The target was a bacterial transcriptional regulator of the MerR family. Its binding site was a mostly helical surface, with aliphatic side chains lying among charged and polar ones. The binder was a 93-residue minibinder, and each candidate was compared with the best design up to that point, called the parent sequence. All structures and binding outcomes here were computed rather than measured.

Target sequence: MIISEVSEKYGMTQDALRYYERVGLIPPVPRKPNGIRDYDDYSCGWIEFIHCMRKTGVPVEVLVEYVQLYQQGSKTKEIRKELLLAELNRLDERIANLQATRKRLASKIENYDDLEKS

Starting binder sequence: SNMTTEEIIELYGRVKTKALIVMYKFKLRSEQRGMTPENQAKLDETRDALKEFGKKNKELKATDVDDPERDKKLQEFLDAAQKLLDLLAELEQ

This is the structural model for those sequences.
């Protein structure tokens, strides 16, 4: 896929896609014989993963380190898993906090008429 | 202090992730050059600070936002974070 097709597919600007490669958020993208970027399934899988992580608030520098560790091969498998677990735990805590807030609001609404009559 | 629950979750996650990366890179560099007792002691001290930071995070999470002890638990959490960050800065040198 060329950059314009990837931009449409993932809802990213072309500048963001070039930035991702430039700063190391994704591995180097293959080029066609004419020199333009040719995003294969491997590159698109990275874009989808990294873009999702960025949207959840994972810092750029953390994801750059993750990509560098991945490129070092299987010896870094355990530290890479620890980084993903740390992010998952952060997301789980945010979900639990939001669910607790939702529960309090739902309870207040459920009892609303009784509170207003008192 | 005036930290929201979301801000506490974010701070803990970011500092913990930084600790994992910095400690791993320092361990790798030290092993490549030959691990010294001094460098092993730095890693051990940093690991202990990370455990203490995790403990203070759990104690703060168990404290209600309106609890009279919350300010004390928050300060203990922030102090543990700062100690860990100071040790990480030493490892990055």
């Amino acid at each position: 896929m060329i950059i314009s097709e990837v931009s449409e597919k993932y809802g990213m600007t072309q500048d963001a896609l070039r930035y991702y490669e430039r700063v190391g958020l994704i591995p180097p993208v293959p080029r066609k014989p004419n020199g333009i970027r040719d995003y294969d399934d491997y590159s698109c899988g990275w874009i989808e993963f990294i873009h999702c992580m960025r949207k959840t608030g994972v810092p750029v520098e953390v994801l750059v380190e993750y990509v560098q560790l991945y490129q070092q091969g299987s010896k870094t498998k355990e530290i890479r898993k620890e980084l993903l677990l740390a992010e998952l735990n952060r997301l789980d805590e945010r979900i639990a906090n939001l669910q607790a807030t939702r529960k309090r609001l739902a309870s207040k609404i459920e009892n609303y008429d009784d509170l207003e009559k008192s | 202090s005036n930290m929201t629950t979301e801000e506490i979750i974010e701070l803990y996650g970011r500092v913990k992730t930084k600790a994992l990366i910095v400690m791993y890179k320092f361990k790798l560099r030290s092993e490549q050059r030959g691990m010294t007792p001094e460098n092993q002691a730095k890693l051990d001290e940093t690991r202990d600070a990370l455990k203490e930071f995790g403990k203070k995070n759990k104690e703060l999470k168990a404290t209600d936002v309106d609890d009279p002890e919350r300010d004390k638990k928050l300060q203990e959490f922030l102090d543990a974070a700062q100690k860990l960050l100071d040790l990480l800065a030493e490892l990055e040198q």

In the starting model, the binder's first helix supplied most of the interface. Its Thr5, Glu6, Ile9 and Glu10 faced a polar patch formed by the target's Arg90, Glu93, Arg94 and Asn97. Farther along, the binder's Thr17, Leu20, Ile21, Tyr24 and Lys25 met a more hydrophobic patch, made of target Val62, Leu69, Ile79 and Leu83 alongside Glu65 and Glu82. From the binder's second helix, Lys61 reached over to target Glu93.

## Candidate 1: positions 21 and 61

Following Ile21→Val and Lys61→Asn, predicted affinity decreased relative to the parent sequence. Ile21 had rested against the target's Val62, Glu65 and Leu83, while Lys61 had formed a salt bridge with target Glu93. The variant could not be placed reliably on the target. Valine is a carbon smaller than isoleucine and asparagine carries no charge, so looser packing, a missing ion pair or both may have been responsible.

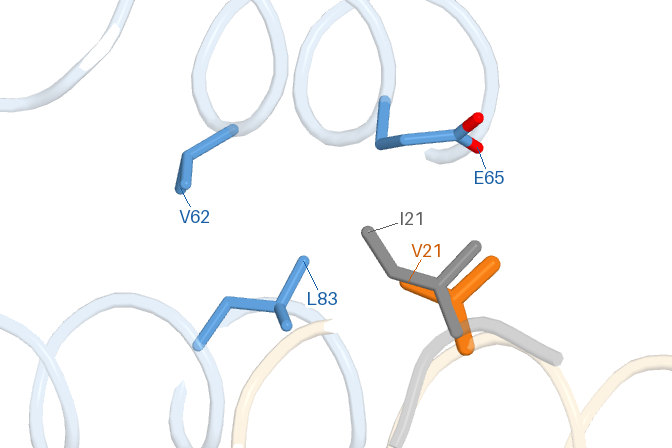
Ile21→Val, with the old side chain in gray, the new one in orange, and target Val62, Glu65 and Leu83 in blue. Dashes in these pictures mark polar contacts in a single prediction; a bond that most other predictions lack is treated as absent in the text.

## Candidate 2: positions 20 and 25

With Leu20→Lys and Lys25→Arg, modelled binding deteriorated sharply against the parent sequence. Leu20 had touched target Glu82 and Leu83, and Lys25 had paired with target Glu65, but no dependable arrangement emerged for the new side chains. Arginine preserves the positive charge, so a lysine pressed against a target leucine was the likelier problem, though neither substitution was tested alone.

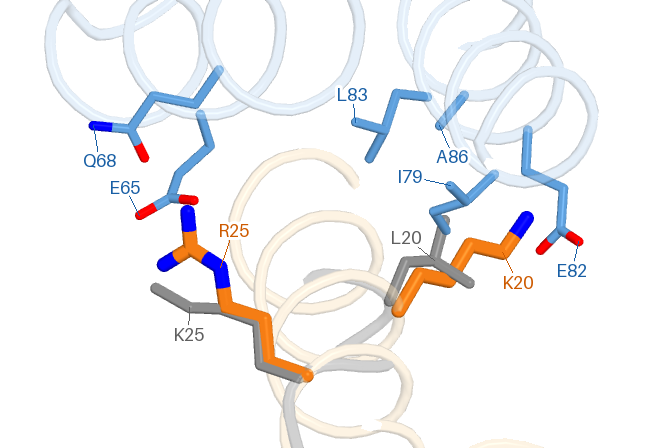
Leu20→Lys and Lys25→Arg, overlaid on the parent's pose near target Glu65, Glu82 and Leu83.

## Candidate 3: positions 10 and 20

After Glu10→Trp and Leu20→Ile, the binder was expected to hold the target less tightly than the parent sequence did. Glu10 had made salt bridges with target Arg90 and Arg94, whereas the uncharged tryptophan lay against target Pro59. Ile20 kept leucine's contacts with target Glu82 and Leu83 and added Ile79. The lost charge pairing offered the simplest explanation, although isoleucine's different branching could also have mattered.

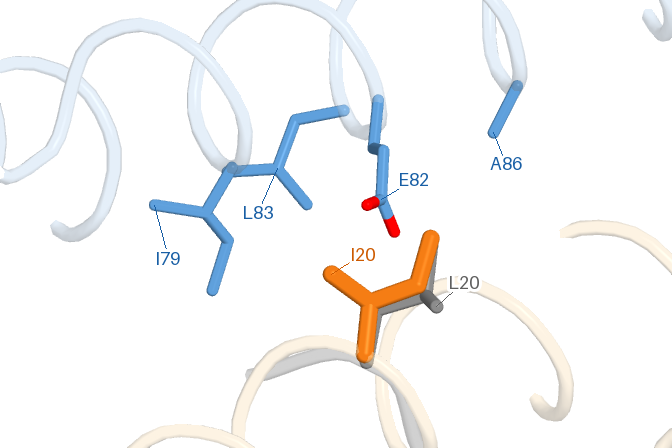
Leu20→Ile beside target Ile79, Glu82, Leu83 and Ala86.

## Candidate 4: positions 9 and 20

The binder bearing Ile9→Ala and Leu20→Thr was predicted to stick far worse than the parent sequence. Ile9 had leaned on target Glu93 and Arg94, whose charged tips sit on hydrocarbon stems that can support nonpolar packing. Both substitutions removed hydrophobic bulk, one at each patch, which may explain why the variant found no well-defined position on the target.

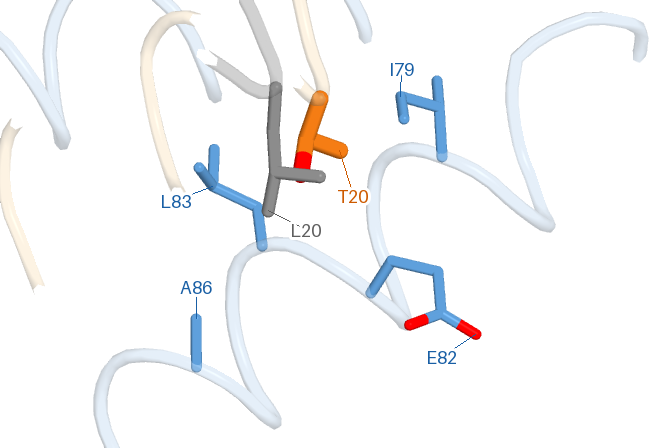
Leu20→Thr with target Ile79, Glu82, Leu83 and Ala86.

## Candidate 5: positions 13 and 24

Gly13→Phe together with Tyr24→Arg gave a large loss of predicted affinity. In the parent, Gly13 had only grazed target Arg90, while Tyr24 had lain against target Leu69 and Ile79. The variant's binding geometry was uncertain. Arginine seemed a poor replacement for an aromatic ring beside those aliphatic residues, but its effect could not be separated from that of the new phenylalanine.

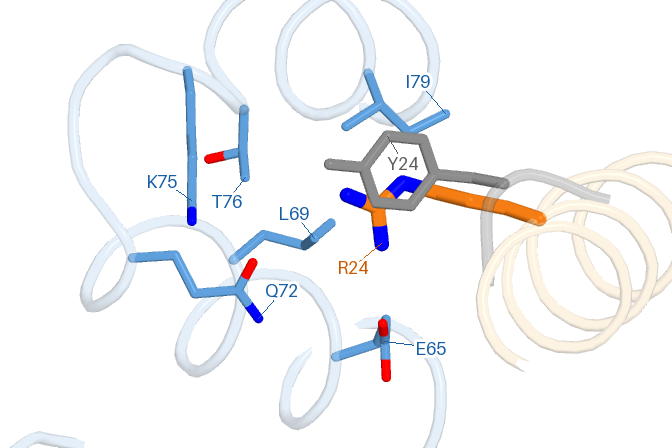
Tyr24→Arg near target Leu69, Gln72, Lys75 and Ile79.

## Candidate 6: positions 9 and 61

Computed affinity fell far below that of the parent sequence following Ile9→Val and Lys61→Met. Both original residues had touched target Glu93, and the variant yielded no trustworthy model of the complex. Valine has less reach than isoleucine, and methionine offers a long chain without the charge for a salt bridge. Together they may have weakened the hold on the same target glutamate.

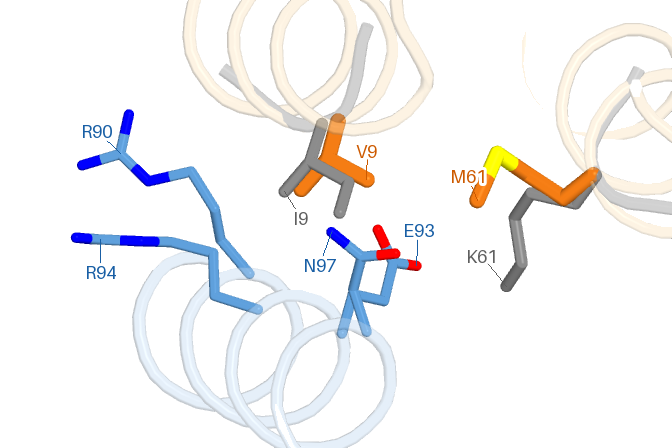
Ile9→Val and Lys61→Met with target Arg90, Glu93, Arg94 and Asn97.

## Candidate 7: positions 6 and 10

For Glu6→Arg and Glu10→Tyr, predicted binding worsened greatly relative to the parent sequence. Glu6 had paired with target Arg94 and hydrogen-bonded to Asn97, while Glu10 had bridged target Arg90 and Arg94. The new contacts could not be established. Trading two negative charges for a positive one and a neutral ring probably turned attraction to those arginines into repulsion.

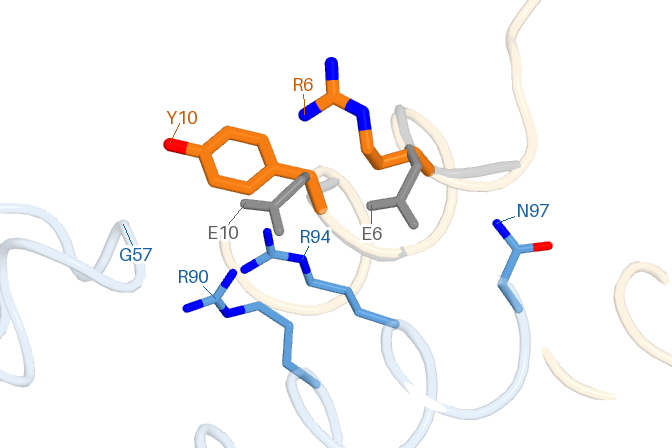
Glu6→Arg and Glu10→Tyr, superimposed on the parent's pose near target Arg90, Arg94 and Asn97.

## Candidate 8: position 9

With Ile9→Tyr alone, the binder was predicted to bind far less tightly than the parent sequence. Isoleucine had fitted against target Glu93 and Arg94, but the tyrosine variant had no clear docked position. Here the loss belonged to a single substitution, suggesting that this spot could not readily accommodate a long, rigid aromatic side chain.

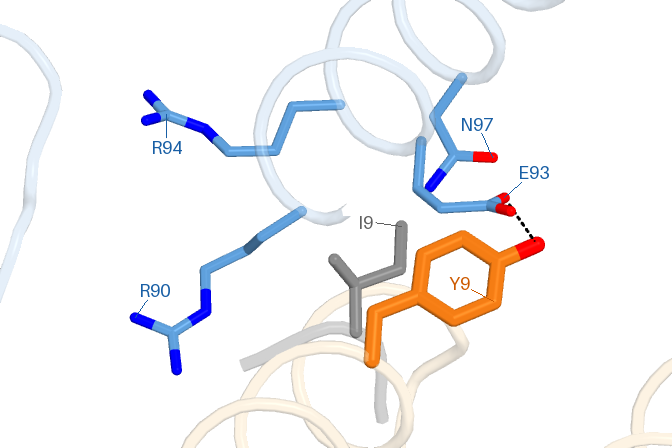
Ile9→Tyr beside target Arg90, Glu93, Arg94 and Asn97.

## Candidate 9: positions 5 and 13

The binder carrying Thr5→Ile and Gly13→Tyr was expected to stick far better than the parent sequence. Ile5 touched target Asn97, as threonine had. Where glycine had hardly reached the target, Tyr13 lay across its Ala86, Asn89, Arg90 and Glu93 and formed a hydrogen bond with Glu93. Nearby, the binder's Ile9 lost contact with target Arg94.

Tyrosine appeared to fill vacant space while offering its hydroxyl to a polar neighbor, and replacing glycine generally steadies a helix. Ile5 may have contributed too, so the gain belonged to the pair. Both substitutions were carried forward into the new parent sequence.

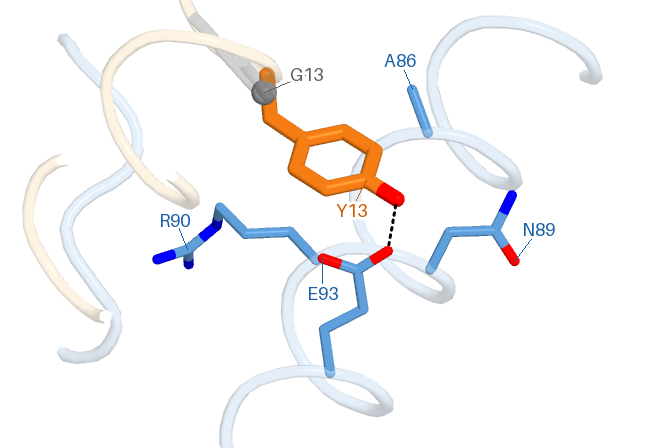
Gly13→Tyr with target Ala86, Asn89, Arg90 and Glu93.

## Candidate 10: positions 9 and 14

Ile9→His with Arg14→Glu produced a large predicted affinity loss against the new parent sequence. Ile9 had still rested on target Glu93, and Arg14 had merely brushed target Pro59. No reliable bound structure emerged. A polar ring at position 9 may have fitted poorly, much as tyrosine seemed to, though the charge reversal at position 14 could have added to the cost.

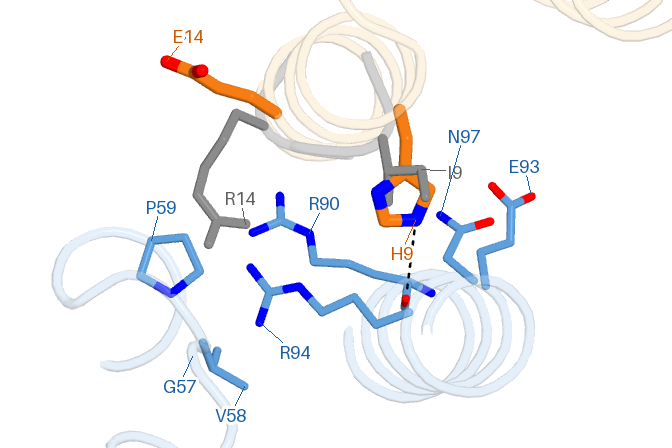
Ile9→His and Arg14→Glu near target Pro59, Arg90, Glu93 and Arg94.

## Candidate 11: positions 14 and 25

Following Arg14→Ser and Lys25→Arg, modelled affinity dropped below that of the parent sequence. Ser14 made no consistent contact with the target, and Arg25 kept lysine's packing and salt bridge with target Glu65. The binder's Ile9 even regained its contact with target Arg94. These contacts did not explain the decline.

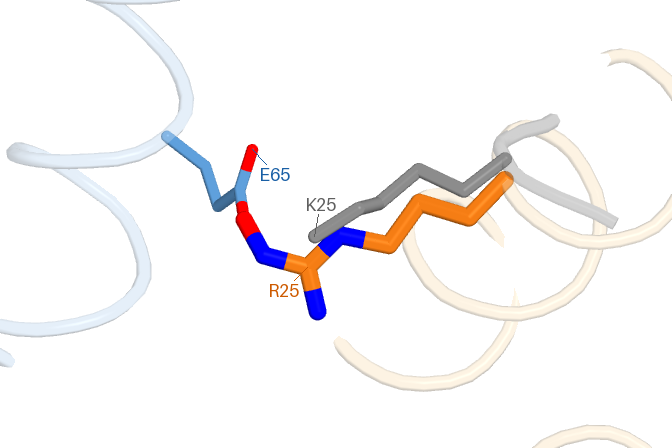
Lys25→Arg beside target Glu65.

## Candidate 12: positions 20 and 21

With Leu20→Tyr and Ile21→Tyr, computed binding deteriorated severely relative to the parent sequence. The two aliphatic residues had shared target Leu83, with Leu20 also meeting target Glu82 and Ile21 meeting target Val62 and Glu65. The variant's placement was unresolved. Two neighboring tyrosines plausibly crowded a surface that suited smaller, branched side chains.

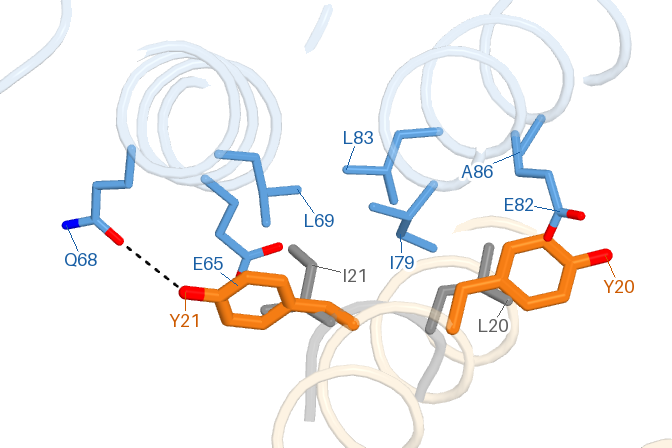
Leu20→Tyr and Ile21→Tyr with target Glu65, Ile79, Glu82 and Leu83.

## Candidate 13: position 24

After Tyr24→Lys, the binder was expected to bind much less tightly than the parent sequence. Lysine still touched target Ile79 but no longer Leu69. Packing also disappeared elsewhere: between the binder's Glu10 and target Arg90, Leu20 and target Glu82, and Ile21 and target Val62. The tyrosine ring therefore seemed to help seat the whole helix, besides covering its own hydrophobic neighbors.

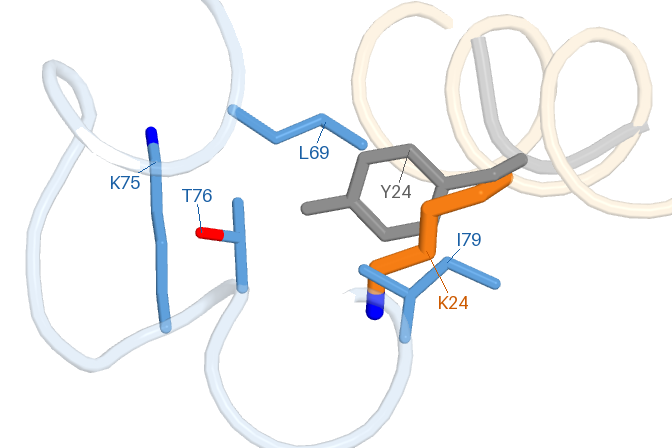
Tyr24→Lys near target Leu69, Lys75, Thr76 and Ile79.

## Candidate 14: position 20

The binder bearing Leu20→Pro was predicted to stick far worse than the parent sequence. Proline touched target Ile79 and Glu82 but gave up Leu83. It also lacks the backbone hydrogen that a helix uses for hydrogen bonding, so it probably strained the main binding helix. Renewed packing of Ile9 on target Arg94 and a hydrogen bond from Tyr24 to target Gln72 did not compensate.

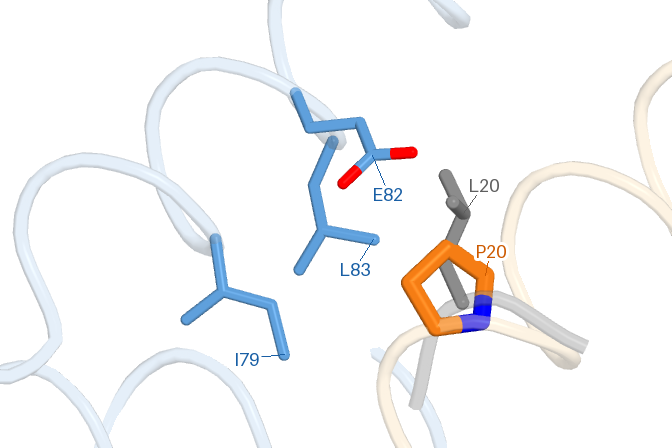
Leu20→Pro beside target Ile79, Glu82 and Leu83.

## Candidate 15: position 17

Thr17→Val brought a gain in predicted affinity over the parent sequence. Both residues rested on target Val62, and the binder's Ile21 lost its own contact with that valine, so the gain did not come from a new partner. Valine has nearly the shape of threonine, with a methyl in place of the hydroxyl. It probably matched the nonpolar neighbor better and avoided the cost of drawing a polar group out of water. Val17 joined Ile5 and Tyr13 in the parent sequence.

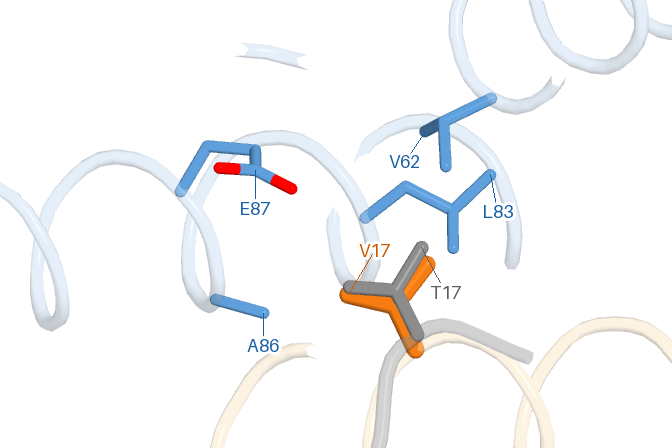
Thr17→Val with target Val62, Leu83, Ala86 and Glu87.

## Candidate 16: position 24

Following Tyr24→Trp, predicted affinity decreased compared with the parent sequence. Tryptophan preserved the packing on target Leu69 and Ile79 and also reached Thr76, in a target loop. The contacts alone did not account for the loss, though the larger ring may have fitted less comfortably. Tyr24 was retained.

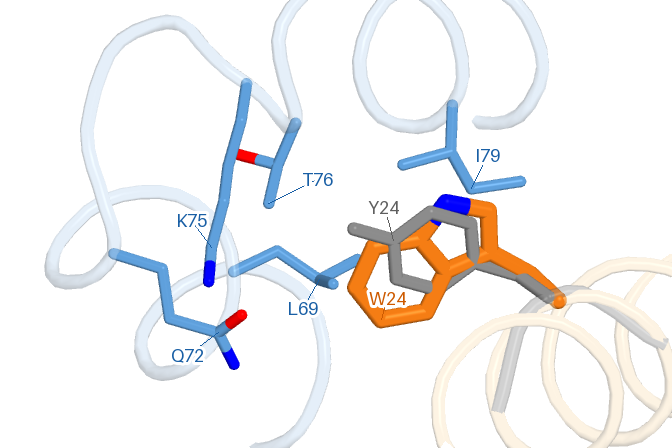
Tyr24→Trp near target Leu69, Gln72, Thr76 and Ile79.

## What the target wanted from a binder

The best design overall was candidate 15, carrying Thr5→Ile, Gly13→Tyr and Thr17→Val. Its modelled interface was well defined, and it was predicted to bind far better than the starting design.

Final binder sequence: SNMTIEEIIELYYRVKVKALIVMYKFKLRSEQRGMTPENQAKLDETRDALKEFGKKNKELKATDVDDPERDKKLQEFLDAAQKLLDLLAELEQ

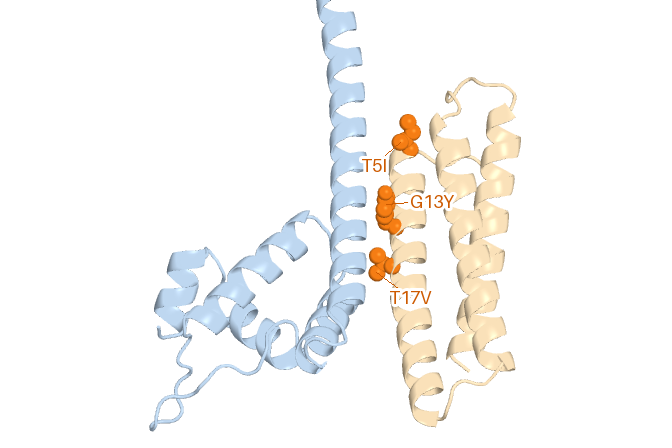
The final complex, with the target in pale blue, the binder in pale orange and the side chains that differ from the start as orange spheres.

The predictions favored one binder helix matched to both target patches. At the polar patch, they favored Tyr13, packed over target Ala86, Asn89 and Arg90 and hydrogen-bonded to Glu93, in combination with Ile5 against target Asn97. They also favored keeping the binder's Ile9 and its charged residues: Glu10 paired with target Arg90 and Arg94, Glu6 hydrogen-bonded to target Asn97, and second-helix Lys61 paired with target Glu93. The evidence for those charges came only from double substitutions.

At the hydrophobic patch, the preferred binder residues were a small nonpolar valine at 17, leucine at 20 and isoleucine at 21 around target Leu83, and tyrosine at 24 against target Leu69 and Ile79, with Lys25 pairing with target Glu65. Single substitutions argued against tyrosine at 9, proline at 20, and lysine or tryptophan at 24. Less directly, the predictions favored avoiding smaller residues at 9, polar or aromatic ones at 20, a change of size at 21, and the loss of the acidic side chains facing the target's arginines.